# Mutating a minibinder against a Streptomyces PqqD family protein

The binder covered a patch of β-sheet on its target, a PqqD family protein from Streptomyces, and reached over the sheet's edge to the neighboring helices. This surface combined exposed strand backbone, aromatic and aliphatic side chains, and scattered charges. All structures and binding effects here were computed rather than measured, and may be mistaken.

Target sequence: MLTPAKRIHHATDAHGTVILDVRSATWLMLGPDVSRIWQAIVTNGTTAGLADELAIPTGRDPHAVKQGIDSLVAQWRQDGVLADPTRTPRRRWWER

Starting binder, 63 residues: MRLRALRGDFSVRYLELPDNDPEVTVFPMRVRRASDDTVIFDAYVTDPNGETRPRRTEINLDQ

The two are predicted to dock like this:
Amino acid sequence: MLTPAKRIHHATDAHGTVILDVRSATWLMLGPDVSRIWQAIVTNGTTAGLADELAIPTGRDPHAVKQGIDSLVAQWRQDGVLADPTRTPRRRWWER
Amino acid sequence: MRLRALRGDFSVRYLELPDNDPEVTVFPMRVRRASDDTVIFDAYVTDPNGETRPRRTEINLDQ
Repeated sequence: MLTPAKRIHHATDAHGTVILDVRSATWLMLGPDVSRIWQAIVTNGTTAGLADELAIPTGRDPHAVKQGIDSLVAQWRQDGVLADPTRTPRRRWWER
Repeated sequence: MRLRALRGDFSVRYLELPDNDPEVTVFPMRVRRASDDTVIFDAYVTDPNGETRPRRTEINLDQ
């Protein structure tokens, strides 16, 4: 299940989606496809089926679109835009 | 908490999938805090036709 990180804020209007990461003061203005990807994550927790929905009406290769989606999701996890579901356990190396 | 990020330098990126690259240019103008919970982002956006329009986005930090 994909979920936005706690520090991530967003707003969507007729022109698209804007994301703010308050930790890094980074603003992402999302284009139409990426805005749809973000909304699927926020609403459904998944991007399943989205590659076909984006690719078919525009005559694009669904496989290439899916690779783009997967790369974006991986990048967003790496950048802390999406929460990491596998948290590293807290170390207890305080000197006992 | 979120206040320090809004008072410093900021970066803006336009993000789209590579094979759907619209010819949109974003000129960030300012980010300002309207209240404890509200941030306003102002920019100018040039569409593929070369028309530039202001864009204001309000983000509620408590959501």

The binder's first strand paired with the target's edge strand around W27 and M29, while its other strands lay against the sheet's face. Each variant was made from, and compared with, the best design up to that point, called the parent.

## 1. L to W at position 15 and F to D at position 41

The modelled interaction got much weaker with these mutations. In the parent, L15 on the first strand lay against target L30, V34 and W76, and F41 on the third strand covered target W27 and M29. The variant could not be placed reliably. Tryptophan may have been too bulky, or aspartate too costly to bury against nonpolar groups, but their effects were not separated.

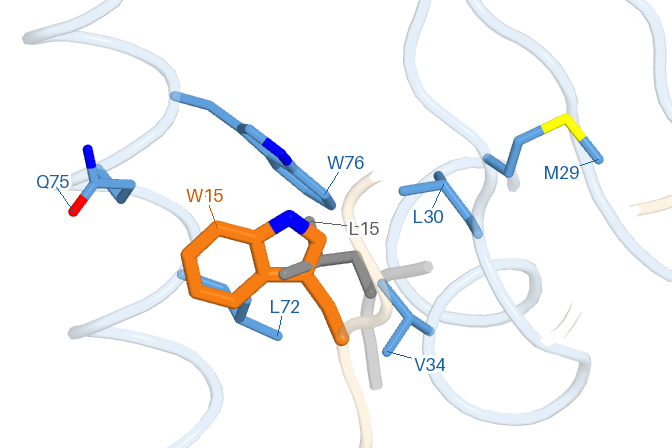
L to W at binder position 15, with the old side chain gray, the new one orange, and target residues including L30, V34 and W76 blue. Each close-up shows one of several predicted models, with close polar atoms joined by dashes; the discussion ignores those that don't recur across predictions.

## 2. F to R at position 41

Arginine here made a far poorer predicted binder. No dependable complex emerged once the ring covering target W27 and M29 was gone. Both charged replacements at this position were consistent with a need for a nonpolar side chain, though only arginine was tested alone.

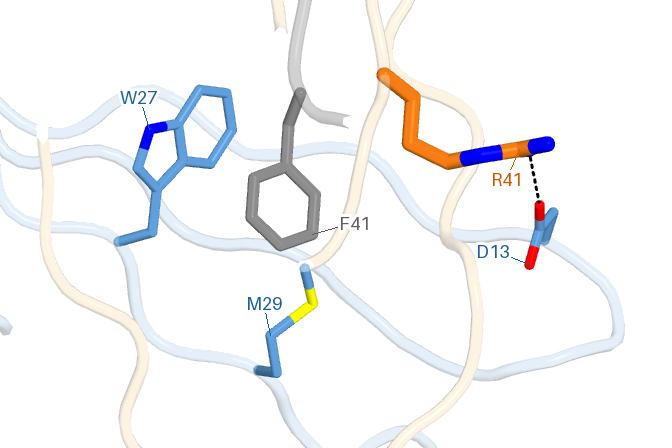
F to R at binder position 41, beside target D13, W27 and M29.

## 3. T to V at position 57

Predicted affinity was higher with valine, and this variant became the parent. Both side chains rested on target V18 from the binder's fourth strand. Valine has a methyl where threonine has a hydroxyl, which probably suited that hydrophobic partner. Elsewhere, binder I59 gained contact with target L20, and binder N20 stopped leaning on target D33.

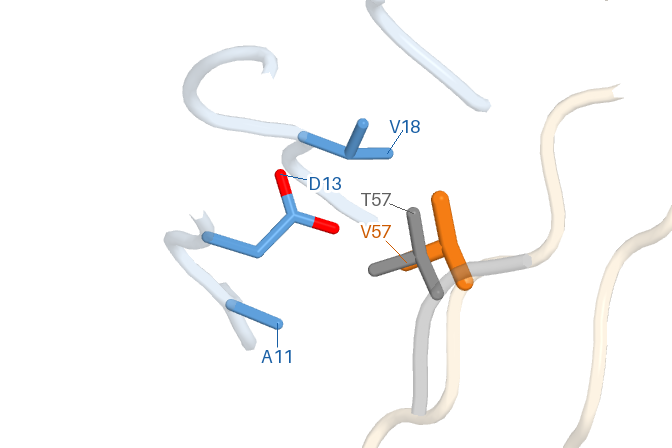
T to V at binder position 57, with target A11, D13 and V18.

## 4. V to I at position 31

The calculation disfavored this second-strand mutation. Isoleucine met target W27 as valine had, but binder L6 lost contact with target L20. The extra carbon may have nudged the surrounding packing out of place.

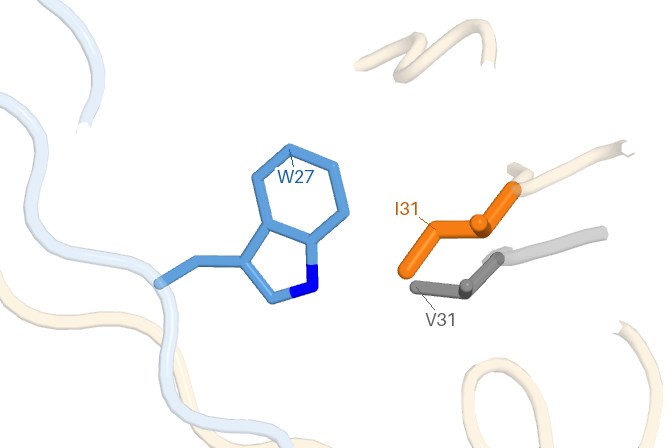
V to I at binder position 31, next to target W27.

## 5. V to T at position 39

The modelled interface deteriorated sharply. Threonine still reached target W27 from the third strand, but binder L6 and I59 both parted from target L20. This reversed the chemistry of variant 3, and a hydroxyl likely fitted poorly in the hydrophobic cluster around the tryptophan.

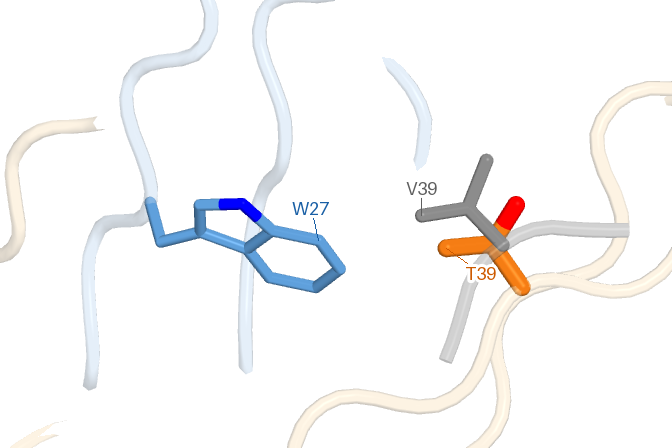
V to T at binder position 39, alongside target W27.

## 6. N to Y at position 20

With tyrosine in this loop, predicted affinity was much lower. Binder N20 had hydrogen-bonded to target D33 and rested against target R60, whereas the variant had no trustworthy binding arrangement. A large ring was perhaps unable to replace a compact amide among those charged residues.

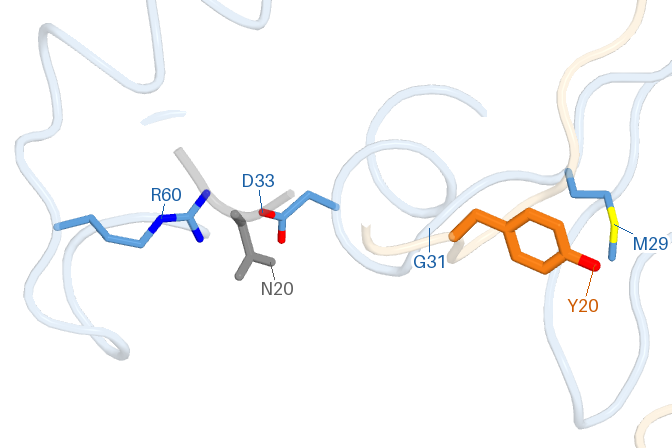
N to Y at binder position 20, overlaid on the parent's pose near target D33 and R60.

## 7. E to D at position 16

Shortening this loop residue was strongly disfavored by the calculation. Both acids hydrogen-bonded to the backbone of target D33 and V34, close to the negative side chain of D33. Aspartate exchanged packing against target D33 for V34, and binder N20 lost its contact with target R60. The shorter chain may have left less freedom to ease the repulsion, although these modest shifts did not fully explain so large a drop.

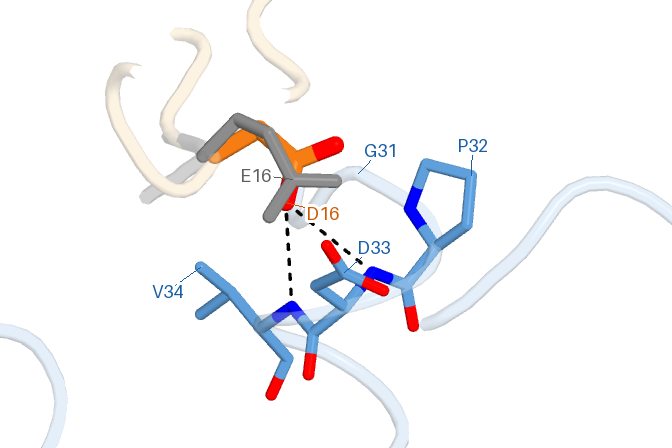
E to D at binder position 16, with target G31, P32, D33 and V34.

## 8. S to N at position 11 and R to I at position 13

This pair gave a much poorer predicted binder. Both original residues had made backbone hydrogen bonds to the target's edge strand. Binder S11 had also bonded to target T26, and binder R13 had lain across target L28. No reliable complex was obtained, so disturbed strand pairing remained a guess, and neither mutation could be singled out.

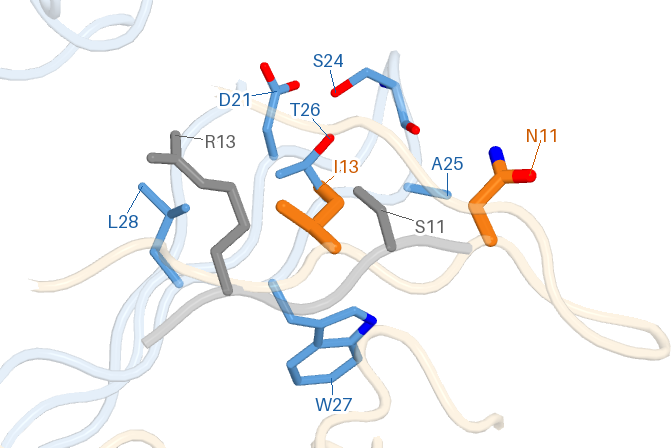
S to N at binder position 11 and R to I at position 13, overlaid on the parent's pose beside target A25, T26, W27 and L28.

## 9. I to L at position 59

The modelled interaction got weaker with leucine. From the fourth strand, isoleucine had contacted target H9, H10, L20 and W27. Leucine traded target H9 for A11, while binder N20 drew away from target R60. Since the two isomers are similarly hydrophobic, shape was the likelier cause.

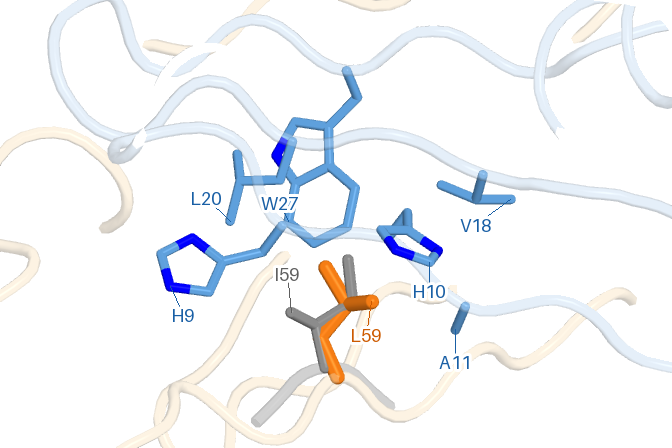
I to L at binder position 59, among target H9, H10, A11, L20 and W27.

## 10. E to M at position 58 and L to P at position 61

Predicted affinity was far lower for this combination. Binder E58 had only grazed target A11, while L61, in the terminal loop, had lain against target H9 and hydrogen-bonded to it through the binder backbone. The variant's placement was uncertain. Proline restricts the backbone and lacks an amide hydrogen, making it a plausible cause, but methionine could also have contributed.

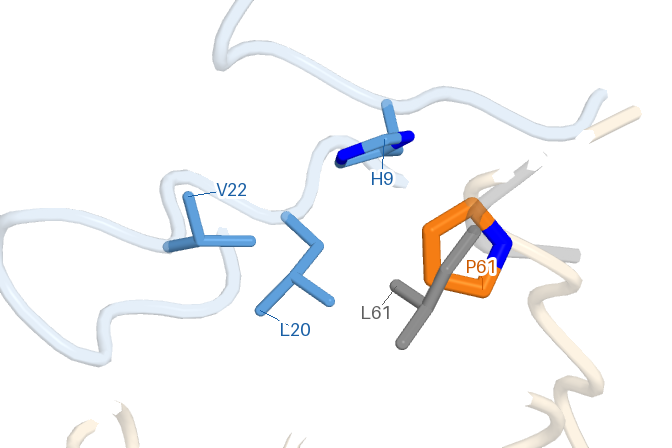
L to P at binder position 61, near target H9, L20 and V22.

## 11. L to V at position 15

The modelled interface improved, and V15 joined V57 in the parent. Valine preserved the backbone bonds to target M29 and G31 and the contacts with target L30 and V34, while exchanging target W76 for L28. Binder L6 also reached target A25, and binder L17 reached target I69. A compact, β-branched residue favors strand geometry and may have let this edge settle more closely.

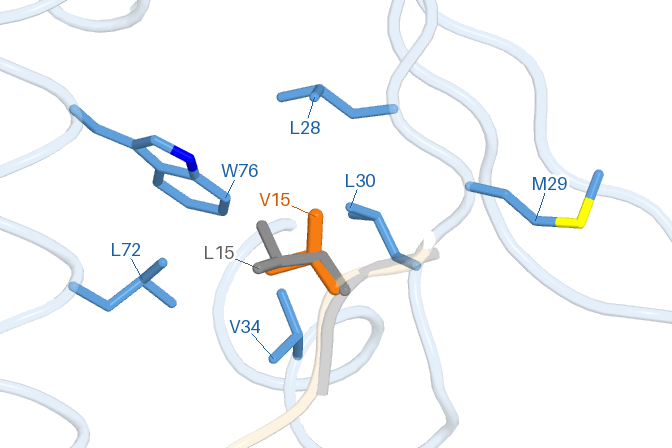
L to V at binder position 15, with target L28, L30, V34 and W76.

## 12. A to L at position 5 and P to D at position 18

Together these made a poorer predicted binder. A5, in the binder's helix, had brushed target A25, but leucine found no lasting partner. Binder P18 had rested on target G68, whereas aspartate formed a salt bridge with target R60 and, like binder D21, approached the negative target D33. Binder L6 lost target L20 and A25, and binder E16 lost target G31. Repulsion and lost packing may have outweighed the new bridge.

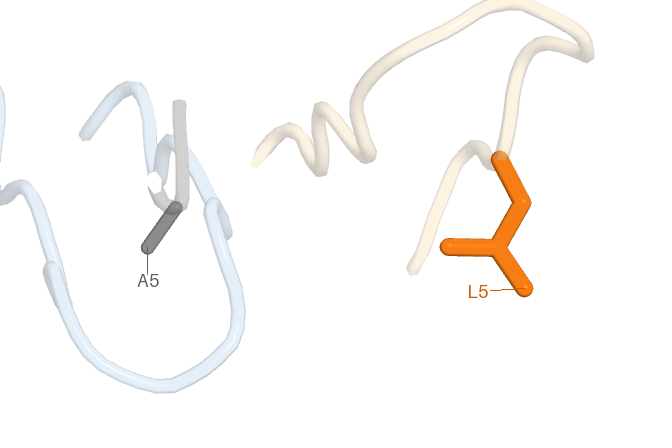
A to L at binder position 5, with the parent overlaid on the new pose and no target residue near enough to draw.

## 13. A to L at position 5

On its own, this mutation made the modelled interaction much weaker. The binder had no well-defined position on the target, possibly because leucine needed more room than alanine had beside target A25. The milder loss in variant 12 suggested that aspartate at position 18 had partly compensated there.

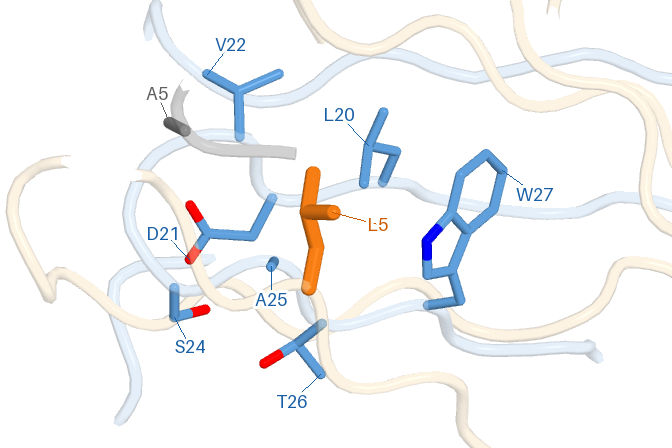
A to L at binder position 5, overlaid on the parent's pose near target L20, V22 and A25.

## 14. A to L at position 5 and I to L at position 59

The calculation heavily disfavored the two leucines together. The parent's residues had sat by target A25 and the patch around target H9 and W27, but the variant's contacts could not be assigned. Each mutation had already lowered predicted affinity alone, and combining them brought no rescue.

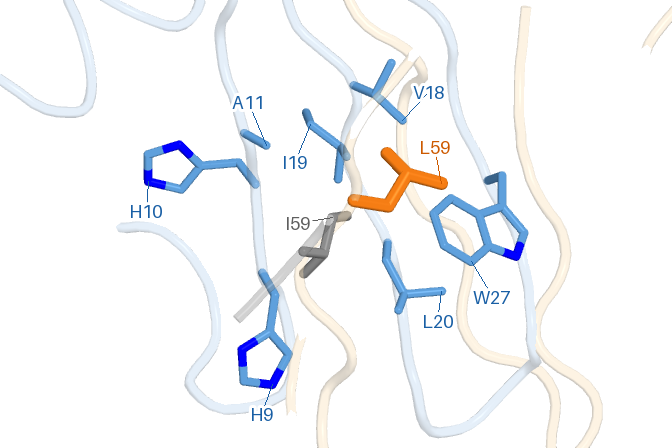
I to L at binder position 59, superimposed on the parent's pose among target H9, H10, L20 and W27.

## 15. V to M at position 15 and E to D at position 16

Here the modelled interface deteriorated greatly. Methionine kept the strand pairing but lost target V34, and aspartate stayed near the charge of target D33 without nestling against it. Binder L17 and N20 also lost contact with target I69 and R60, respectively. Because aspartate alone had been costly in variant 7, methionine's share was unclear.

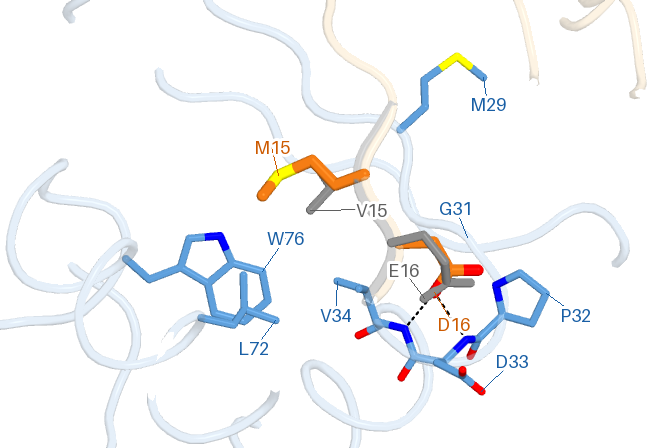
V to M at binder position 15 and E to D at position 16, with target M29, G31, D33, V34 and W76.

## 16. F to I at position 10 and E to S at position 16

This variant was a better predicted binder, and both mutations were carried forward. Binder F10, just before the first strand, had covered target A25 and W27, while isoleucine only skimmed W27. Serine made slight contact with target V34, giving up glutamate's hydrogen bonds but removing a negative charge beside target D33.

Binder S11 also lost its backbone bond to target A25, and binder I59 lost target L20. Relief of repulsion might explain a gain despite these losses, but neither mutation was tested alone.

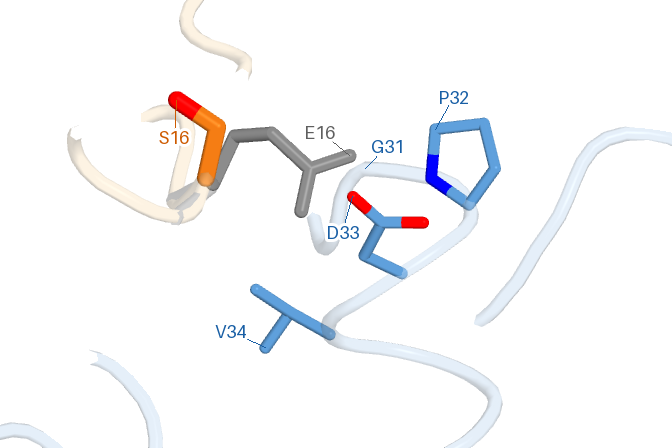
E to S at binder position 16, beside target G31, P32, D33 and V34.

## 17. R to L at position 2

Leucine near the N-terminus left predicted affinity much lower. Arginine had made no persistent target contact, and leucine merely grazed target V22. Farther away, binder D19 lost its salt bridge to target R60, binder D21 approached the like-charged target D33, and binder I59 lost target H10. The effect seemed indirect, perhaps arising from a more negative net charge or a shifted binder.

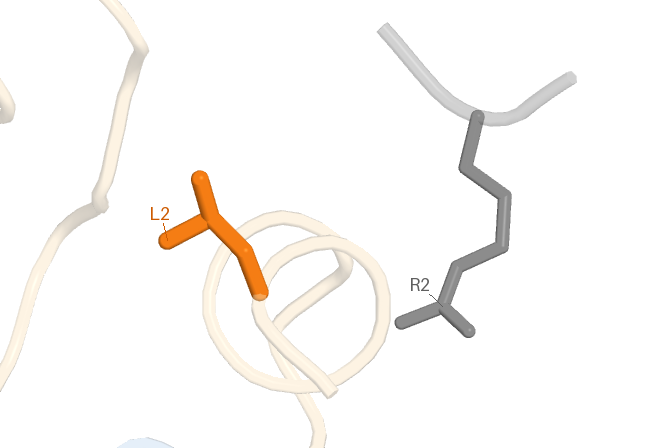
R to L at binder position 2, with the parent superimposed on the new pose and no target residue within drawing range.

## 18. I to L at position 59

In the updated parent, this mutation made the modelled interaction far weaker. Leucine retained isoleucine's contacts with target H9, H10, A11 and W27 and added L20, but the loop after the first strand rearranged. Binder N20 gained a hydrogen bond to target R60 and binder D21 met target G31 and P32, while binder L17 lost target V34 and binder D19 lost its salt bridge. Those distant losses may have outweighed the gains.

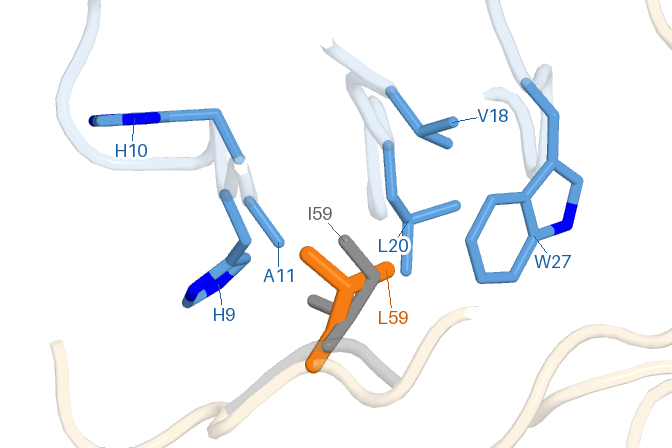
I to L at binder position 59, with target H9, H10, A11, L20 and W27.

## The resulting design

Variant 16 was the best overall, with predicted affinity far higher than at the start and a confidently modelled interface. It carried F to I at position 10, L to V at position 15, E to S at position 16 and T to V at position 57.

Final binder: MRLRALRGDISVRYVSLPDNDPEVTVFPMRVRRASDDTVIFDAYVTDPNGETRPRRVEINLDQ

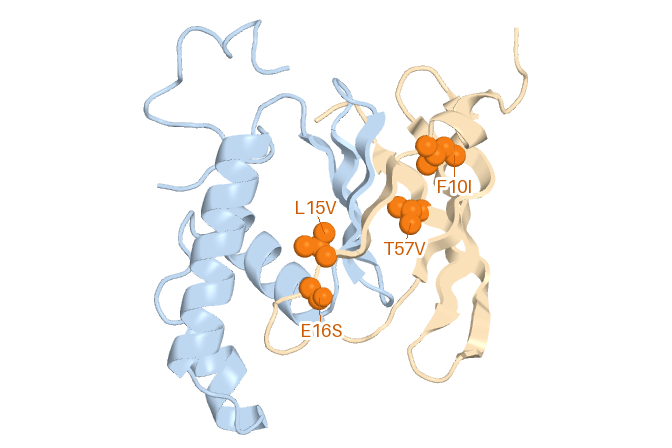
The final complex, with the target pale blue, the binder pale orange and the mutated side chains as orange spheres.

## What this target wants from a binder

The predictions favored a binder strand whose backbone at positions 11, 13 and 15 paired with target W27, M29 and G31, surrounded by closely fitting nonpolar side chains. Binder V12, V31, V39, F41 and I59 gathered around target W27, while binder Y14, V26 and V45 covered target M29 and binder L61 met target H9. Shape mattered: valine was preferred at binder positions 15, 31, 39 and 57, isoleucine over leucine at 59, and alanine over leucine at 5.

At the margins, the favored design placed hydrophobic L17 against the target's helices and matched polar groups, with binder D19 meeting target R60, binder R55 meeting target D13, and binder N20 bonding to target D33. Small, neutral S16 was favored in combination with I10.

The predictions argued against charge at binder position 41, a hydroxyl at 39, aspartate at 16 and a bulky ring at 20. They also favored keeping binder R2, even though it lay outside the interface.